Side-chain swaps in a minibinder against a family 2 glycosyl transferase

The target was a family 2 glycosyl transferase from Micrococcaceae, possibly one domain of it: MPPLSVVIPCKDDGPFLERCLQALHSQTMAPLEIIVVDNNSTDNTAEIAQTYGARVLHEHVPGIAAAASAGYDAARGDVIARCDADSIPPSDWLERINLRFEQEPDLALLSGPGVFYGTGRIRSRLAGIAYIQAYFVLMAGAMGHWPPFGSNCAFRRQDWEQARTRVNRLDTGVHDDVDLGFALDPTRRTAYDPSLKVGISARALAGGADARLRFKRAFHTLGIHWRQLPPWERWKVTLQARRERRRRPSSKR

The starting design was a 63-residue minibinder: MTRKELIDFFIKGMLKQFKKAFKGDKNSKKKRKKFLKFLIKLFGLDKKDYKKYDKELKKLLGE

In silico complex, binder last:
């Protein structure tokens, strides 16, 4: 069974982080480590992380891309499980990730959806589901494989080591999940598990300015990577890799 | 907001990124055509939409 490192970038989210860490301490399978990357927090974020026995890293370079990359660099496990400070993973989250990577040795990245908590309105829940589905469909189309999702994904440390020089961790204008998705080797297999759900804060649905900023970062990130490998060329690579996997006996399972 | 309006918003954002990625590229015309075909496949659009976005992209590129 591959050991798991959980990576959580965090800035000024102590109360959210506490609930996330409580969920991680009640997992049916314990991780090798929990890495909290404190990105210049001014609240009790680092203290909360220490209280829950997390390995605390301090990243001085501002932005989630720098903090996430620092956490991935520090990970000692064979698989990196990523969530955000406001994620509430289910009790079997790490066990399910571990089993998937153990059973599928060719798997590089596993992503699952988020389910919004903190809203009782059915229209808000449906809008949230549609938003998450739109992210996965659009970004999968843009990059030719399933994208990472910072609230709920996992990838092999070996695949991170290959990708780490291609991410734009110092560019505060990138969308770090999209950036990582492009940086991964496009010939590697990715998967989306719609049953592997993580609770996420409804605050991601609030405010048009936040949504507009996320789209701006996503489009900026597309521009960077499409210059290096145009999307029609990238799709050729990913489709060819899929055909190769179908010809192997293990792909018939 | 409609589904069609949302798709149009995303496509226009992607057209801007094509401009940033490929303006001044020696094969810009060829890449423009491939990019528009990619967008048509990605969004399940028709040839009428191809003409629409081809016109918009040409305008962005300096018509």
């Amino acid at each position: 069974m591959p050991p798991l490192s959980v990576v959580i970038p965090c800035k000024d989210d102590g109360p959210f982080l506490e609930r996330c860490l409580q969920a991680l301490h009640s997992q049916t399978m314990a991780p090798l480590e929990i890495i909290v990357v404190d990105n210049n927090s001014t609240d009790n974020t680092a203290e909360i992380a220490q209280t829950y026995g997390a390995r605390v890293l301090h990243e001085h370079v501002p932005g989630i891309a720098a903090a996430a990359s620092a956490g991935y660099d520090a990970a000692r496990g064979d698989v990196i499980a990523r969530c955000d400070a406001d994620s509430i993973p289910p009790s079997d989250w790490l066990e399910r990730i571990n089993l998937r990577f153990e059973q599928e040795p060719d798997l590089a990245l596993l992503s699952g959806p988020g389910v919004f908590y903190g809203t009782g309105r059915i229209r808000s829940r449906l809008a949230g589901i549609a938003y998450i589905q739109a992210y996965f469909v659009l970004m999968a189309g843009a990059m030719g494989h399933w994208p990472p999702f910072g609230s709920n994904c996992a990838f092999r440390r070996q695949d991170w080591e290959q990708a780490r020089t291609r991410v734009n961790r110092l560019d505060t204008g990138v969308h770090d999940d999209v950036d990582l998705g492009f940086a991964l080797d496009p010939t590697r297999r990715t998967a989306y598990d719609p049953s592997l759900k993580v609770g996420i804060s409804a605050r991601a649905l609030a405010g048009g300015a936040d949504a507009r900023l996320r789209f701006k970062r996503a489009f900026h990130t597309l521009g960077i990577h499409w210059r290096q490998l145009p999307p029609w060329e990238r799709w050729k690579v990913t489709l060819q890799a899929r055909r190769e996997r179908r010809r192997r006996p293990s792909s018939k399972r | 907001m409609t589904r069609k309006e949302l798709i149009d918003f995303f496509i226009k954002g992607m057209l801007k990124q094509f401009k940033k990625a490929f303006k001044g590229d020696k094969n810009s015309k060829k890449k423009r055509k491939k990019f528009l075909k990619f967008l048509i496949k990605l969004f399940g659009l028709d040839k009428k939409d191809y003409k629409k976005y081809d016109k918009e992209l040409k305008k962005l590129l300096g018509e």

The site was a mostly helical, nonpolar patch on the target that included L138, F219, L222, W226, P231, W232 and W235, with the charged R227 alongside. The binder met it with two helices rich in phenylalanine. All structures and binding effects described here were computed, and none was measured. Each mutant was made from the reference, meaning the best design so far, and compared with it.

The first mutant was K34W, in binder helix 2, where the lysine had rested against target W232. The predicted effect was strongly negative. The mutant could not be placed reliably on the target, so there were no new contacts to read. Perhaps a bulky indole did not fit where a slender, flexible chain had lain.

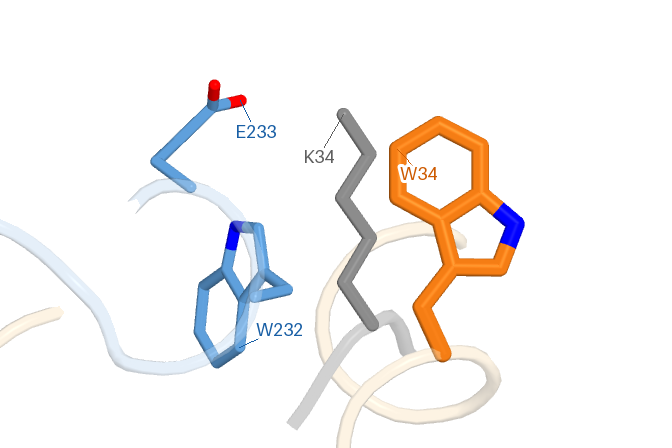
K34W near target W232 and E233, with the old side chain in gray, the new one in orange and target residues in blue. The close-ups each come from a single predicted structure, whose polar contacts are dashed; some don't hold up in repeat predictions, and the text doesn't count them.

M14E changed a helix 1 methionine that touched target L222 and W226. This mutant was expected to be a much weaker binder, and it had no dependable pose. The likely cost was burying a carboxylate against nonpolar side chains that could not replace its water.

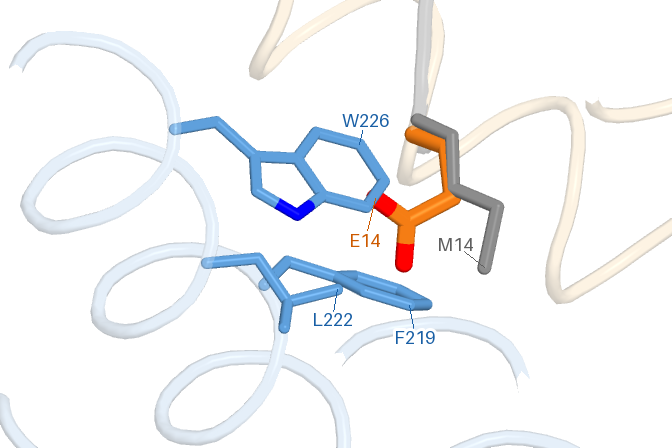
M14E with target F219, L222 and W226.

F10Y and F22L came together in helix 1. Binder F10 had contacted target L138, F215 and F219, and binder F22 had met P230 and W232. The pair was inferior by the score, and its placement was uncertain. A hydroxyl in a greasy spot, the loss of a ring at position 22, or both could have been responsible.

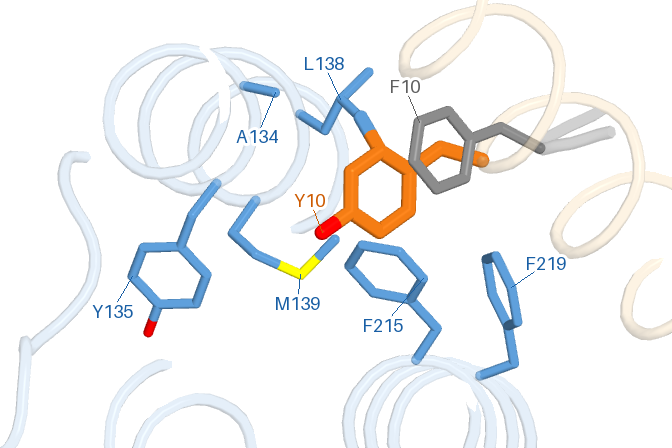
F10Y among target residues including L138, F215 and F219.

In helix 2, F35Y was paired with L42F. Binder F35 had sat against target W226, P231 and W232, and binder L42 against G141. The result was a poorer predicted binder with no trustworthy pose. Both swaps added bulk and one added polarity, so crowding or a buried hydroxyl was plausible, but neither swap was isolated.

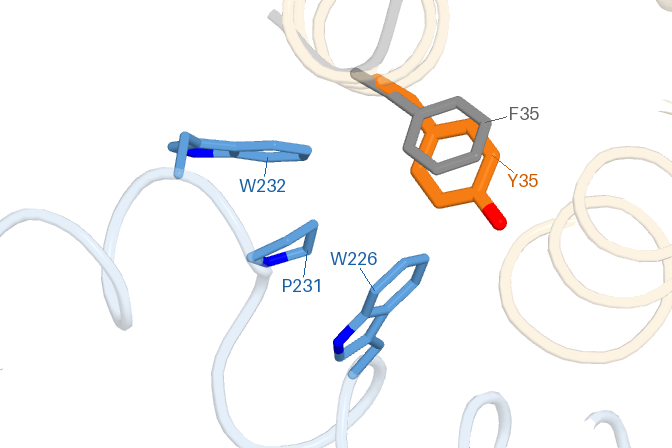
F35Y with target W226, P231 and W232.

A21L enlarged a helix 1 alanine that touched target R227 and formed a backbone hydrogen bond with it. Predicted binding was essentially unchanged, and the starting design remained the reference. The leucine reached target G223, W226 and R227, but the hydrogen bond disappeared, as did the contacts of binder Q17 with G223 and binder F22 with P230. Gains and losses may have cancelled.

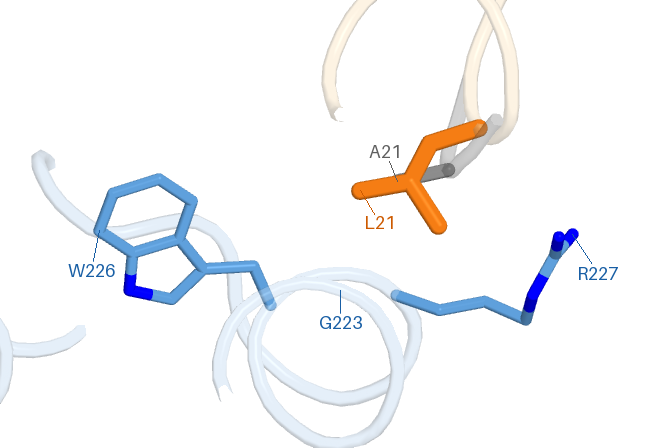
A21L with target G223, W226 and R227.

Q17M replaced a helix 1 glutamine lying against target F219 and G223. The predicted effect was positive, and this mutant became the reference. The methionine kept F219 and also reached target L138, L222 and W226. A flexible nonpolar chain probably suited this hydrophobic cluster better than an amide did.

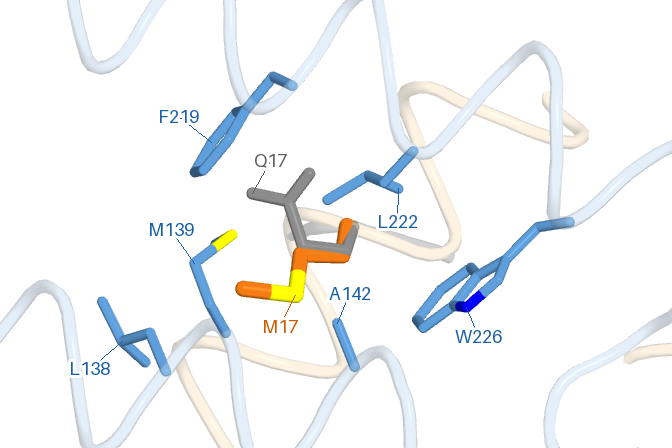
Q17M among target residues including L138, F219, L222 and W226, with the old binder laid onto the new pose.

Next came K16L, at a helix 1 lysine that had no consistent contact with the target. The mutant was superior by the score, so the swap joined Q17M in the reference. The leucine settled against target F219, which likely extended the hydrophobic interface.

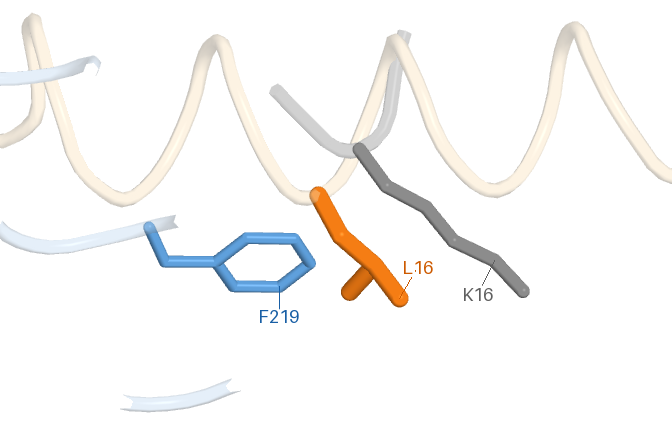
K16L beside target F219.

F22E altered the end of helix 1, where the phenylalanine now touched target W226, R227 and W232. It gave a far poorer predicted binder whose position could not be resolved. Any attraction to the arginine apparently failed to make up for removing a ring from two tryptophans.

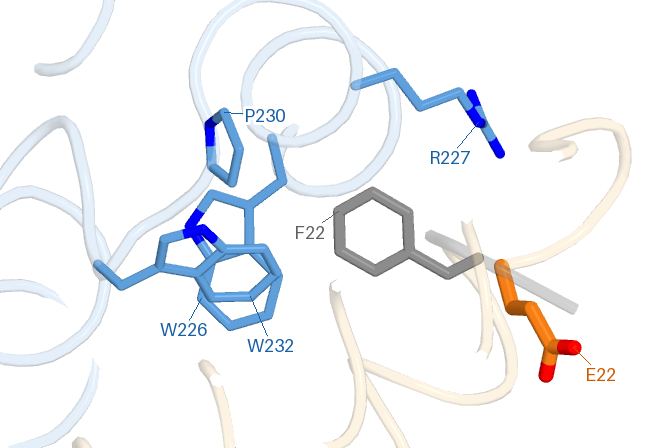
F22E with target W226, R227, P230 and W232, the mutant laid onto the earlier design's pose.

K31R and K34S changed two helix 2 lysines, both of which leaned on target W232. Together they had a negative predicted effect and were dropped. Both new residues still touched W232, while binder L16 lost target F219. These contacts did not clearly explain the decline or assign it to either swap.

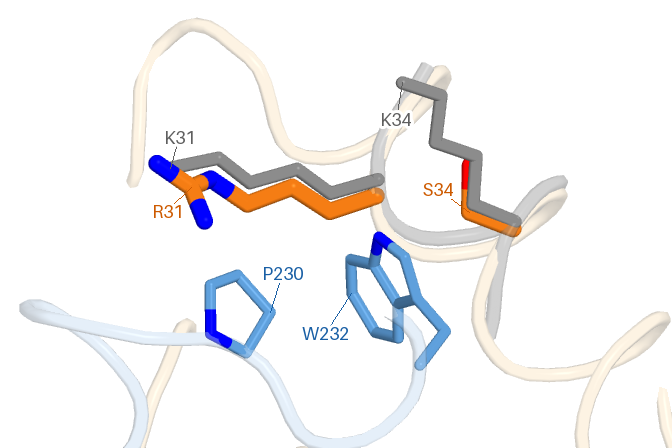
K31R and K34S with target P230 and W232.

M17Q restored the original glutamine, removing a methionine that contacted target L138, M139, F219, L222 and W226. By the score, this was far inferior. The glutamine retained only F219 and W226. Binder L16 and K20 lost target F219 and binder A21 lost W226, while some starting contacts returned, including binder F10 with F215 and binder F22 with P230. This suggested that the methionine helped set how all of helix 1 lay, and it stayed in the reference.

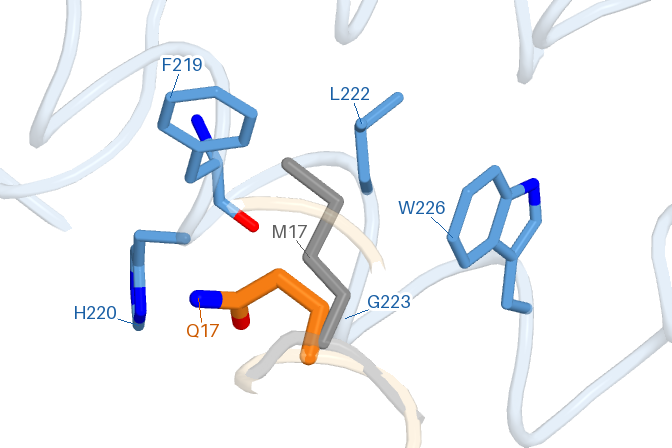
M17Q among target residues including F219, L222 and W226, with the old binder laid onto the new pose.

F18Y and K20Y were combined in helix 1. Binder F18 had touched target W232, while binder K20 had touched F219 and made a backbone hydrogen bond to R227. The double mutant was expected to be a stronger binder and became the reference. Y20 lay against target F219, and Y18 only grazed W226. Elsewhere, binder F9 gained target A134 and L138, and binder K23 took up a backbone hydrogen bond to R227. Binder F10, F22 and F35 lost L138, W232 and W226, respectively. Ring packing on F219 may have helped, as may the wider rearrangement, but neither swap could be credited alone.

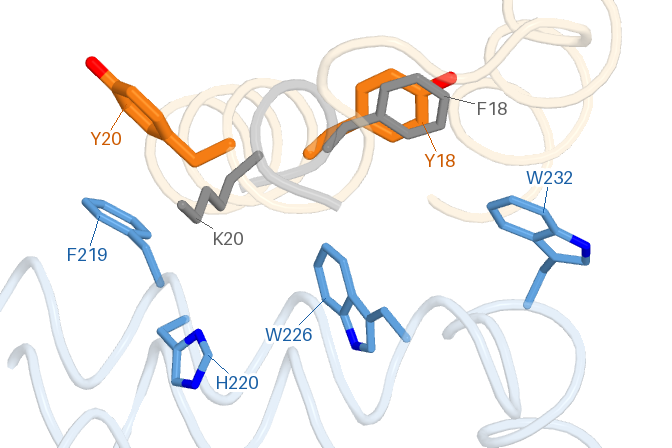
K20Y and F18Y with target F219, H220, W226 and W232.

F38D replaced a helix 2 phenylalanine in contact with target P231, W232 and W235. The predicted effect was large and negative, and no reliable pose emerged. A short, charged side chain presumably could not cover these proline and tryptophan rings, and aspartate may also have weakened the helix.

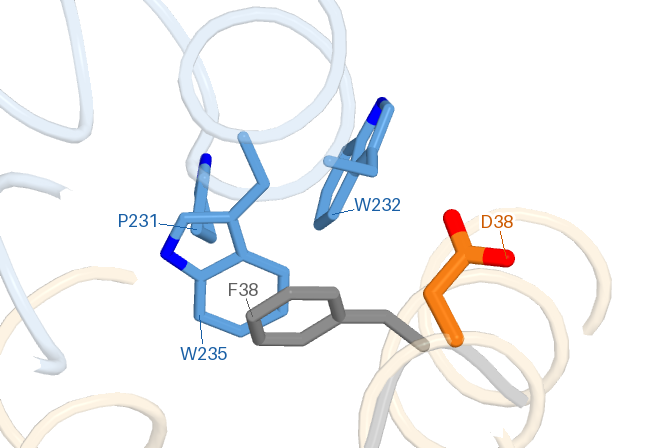
F38D with target P231, W232 and W235.

M14V and A21G were made together in helix 1. Binder M14 had contacted target G141, A142 and W226, and binder A21 had touched L222 and W226, with a backbone hydrogen bond to R227. This was a much poorer predicted binder, with no settled placement. Both swaps shortened a side chain and lowered helix propensity, so either could have done the damage.

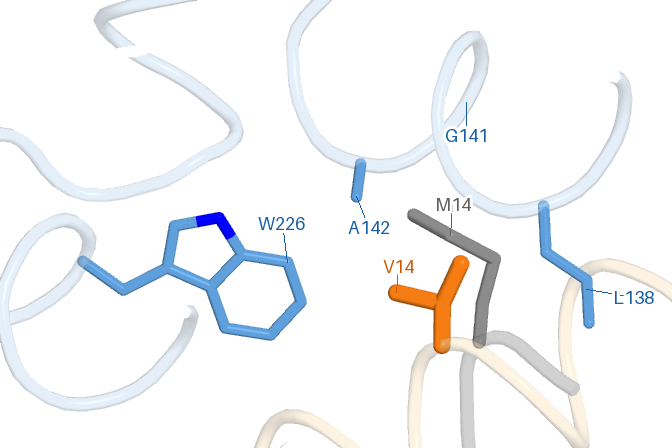
M14V with target L138, G141, A142 and W226.

K23P fell in the binder's loop, where the lysine made a backbone hydrogen bond to target R227. The predicted effect was neutral, and the reference was kept. The proline only brushed R227, while binder F35 regained target W226. That hydrogen bond seemed dispensable, or else the regained contact offset its loss.

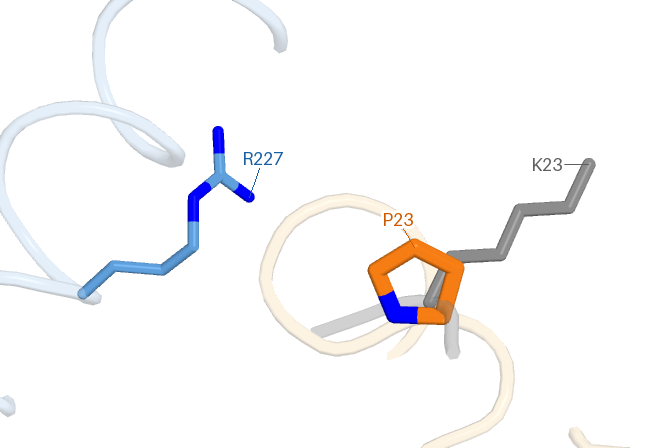
K23P beside target R227.

Y20F removed the hydroxyl from the helix 1 tyrosine on target F219. The mutant was about level with the reference by the score and was not carried forward. The phenylalanine kept the F219 contact, suggesting that the hydroxyl contributed little.

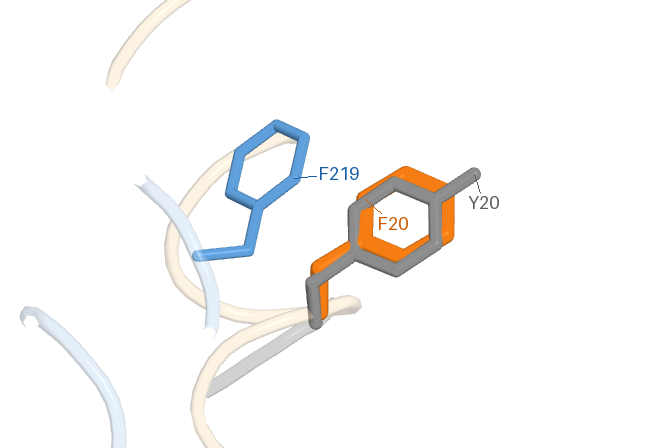
Y20F beside target F219.

The best design overall carried K16L, Q17M, F18Y and K20Y. It was expected to be a far stronger binder than the start, and its interface was modelled with confidence.

Its sequence was: MTRKELIDFFIKGMLLMYKYAFKGDKNSKKKRKKFLKFLIKLFGLDKKDYKKYDKELKKLLGE

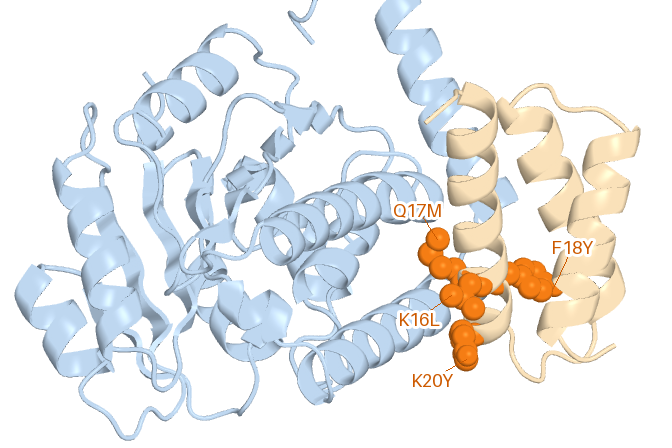
The final complex, with the target in pale blue, the binder in pale orange and the side chains that differ from the start as orange spheres.

Taken together, the predictions favored a broad nonpolar face across both binder helices. On helix 1, the clearest preference was for methionine over glutamine at position 17, reaching target L138, M139, A142, L222 and W226. Leucine at 16 was favored beside target F219, where tyrosine and phenylalanine at 20 served about equally. Binder M14 and F22, both on target W226, were best left as a long nonpolar chain and an aromatic ring, while position 21 tolerated alanine or leucine when those were compared. On helix 2, the predictions favored keeping F38 against target P231, W232 and W235, and lysine at 34 beside W232.

The main things to avoid were acidic residues at binder positions 14, 22 and 38, tryptophan at 34, and a return to glutamine at 17. The predictions also disfavored M14V with A21G strongly, and F10Y with F22L, F35Y with L42F, and K31R with K34S less so, although those swaps were seen only as pairs.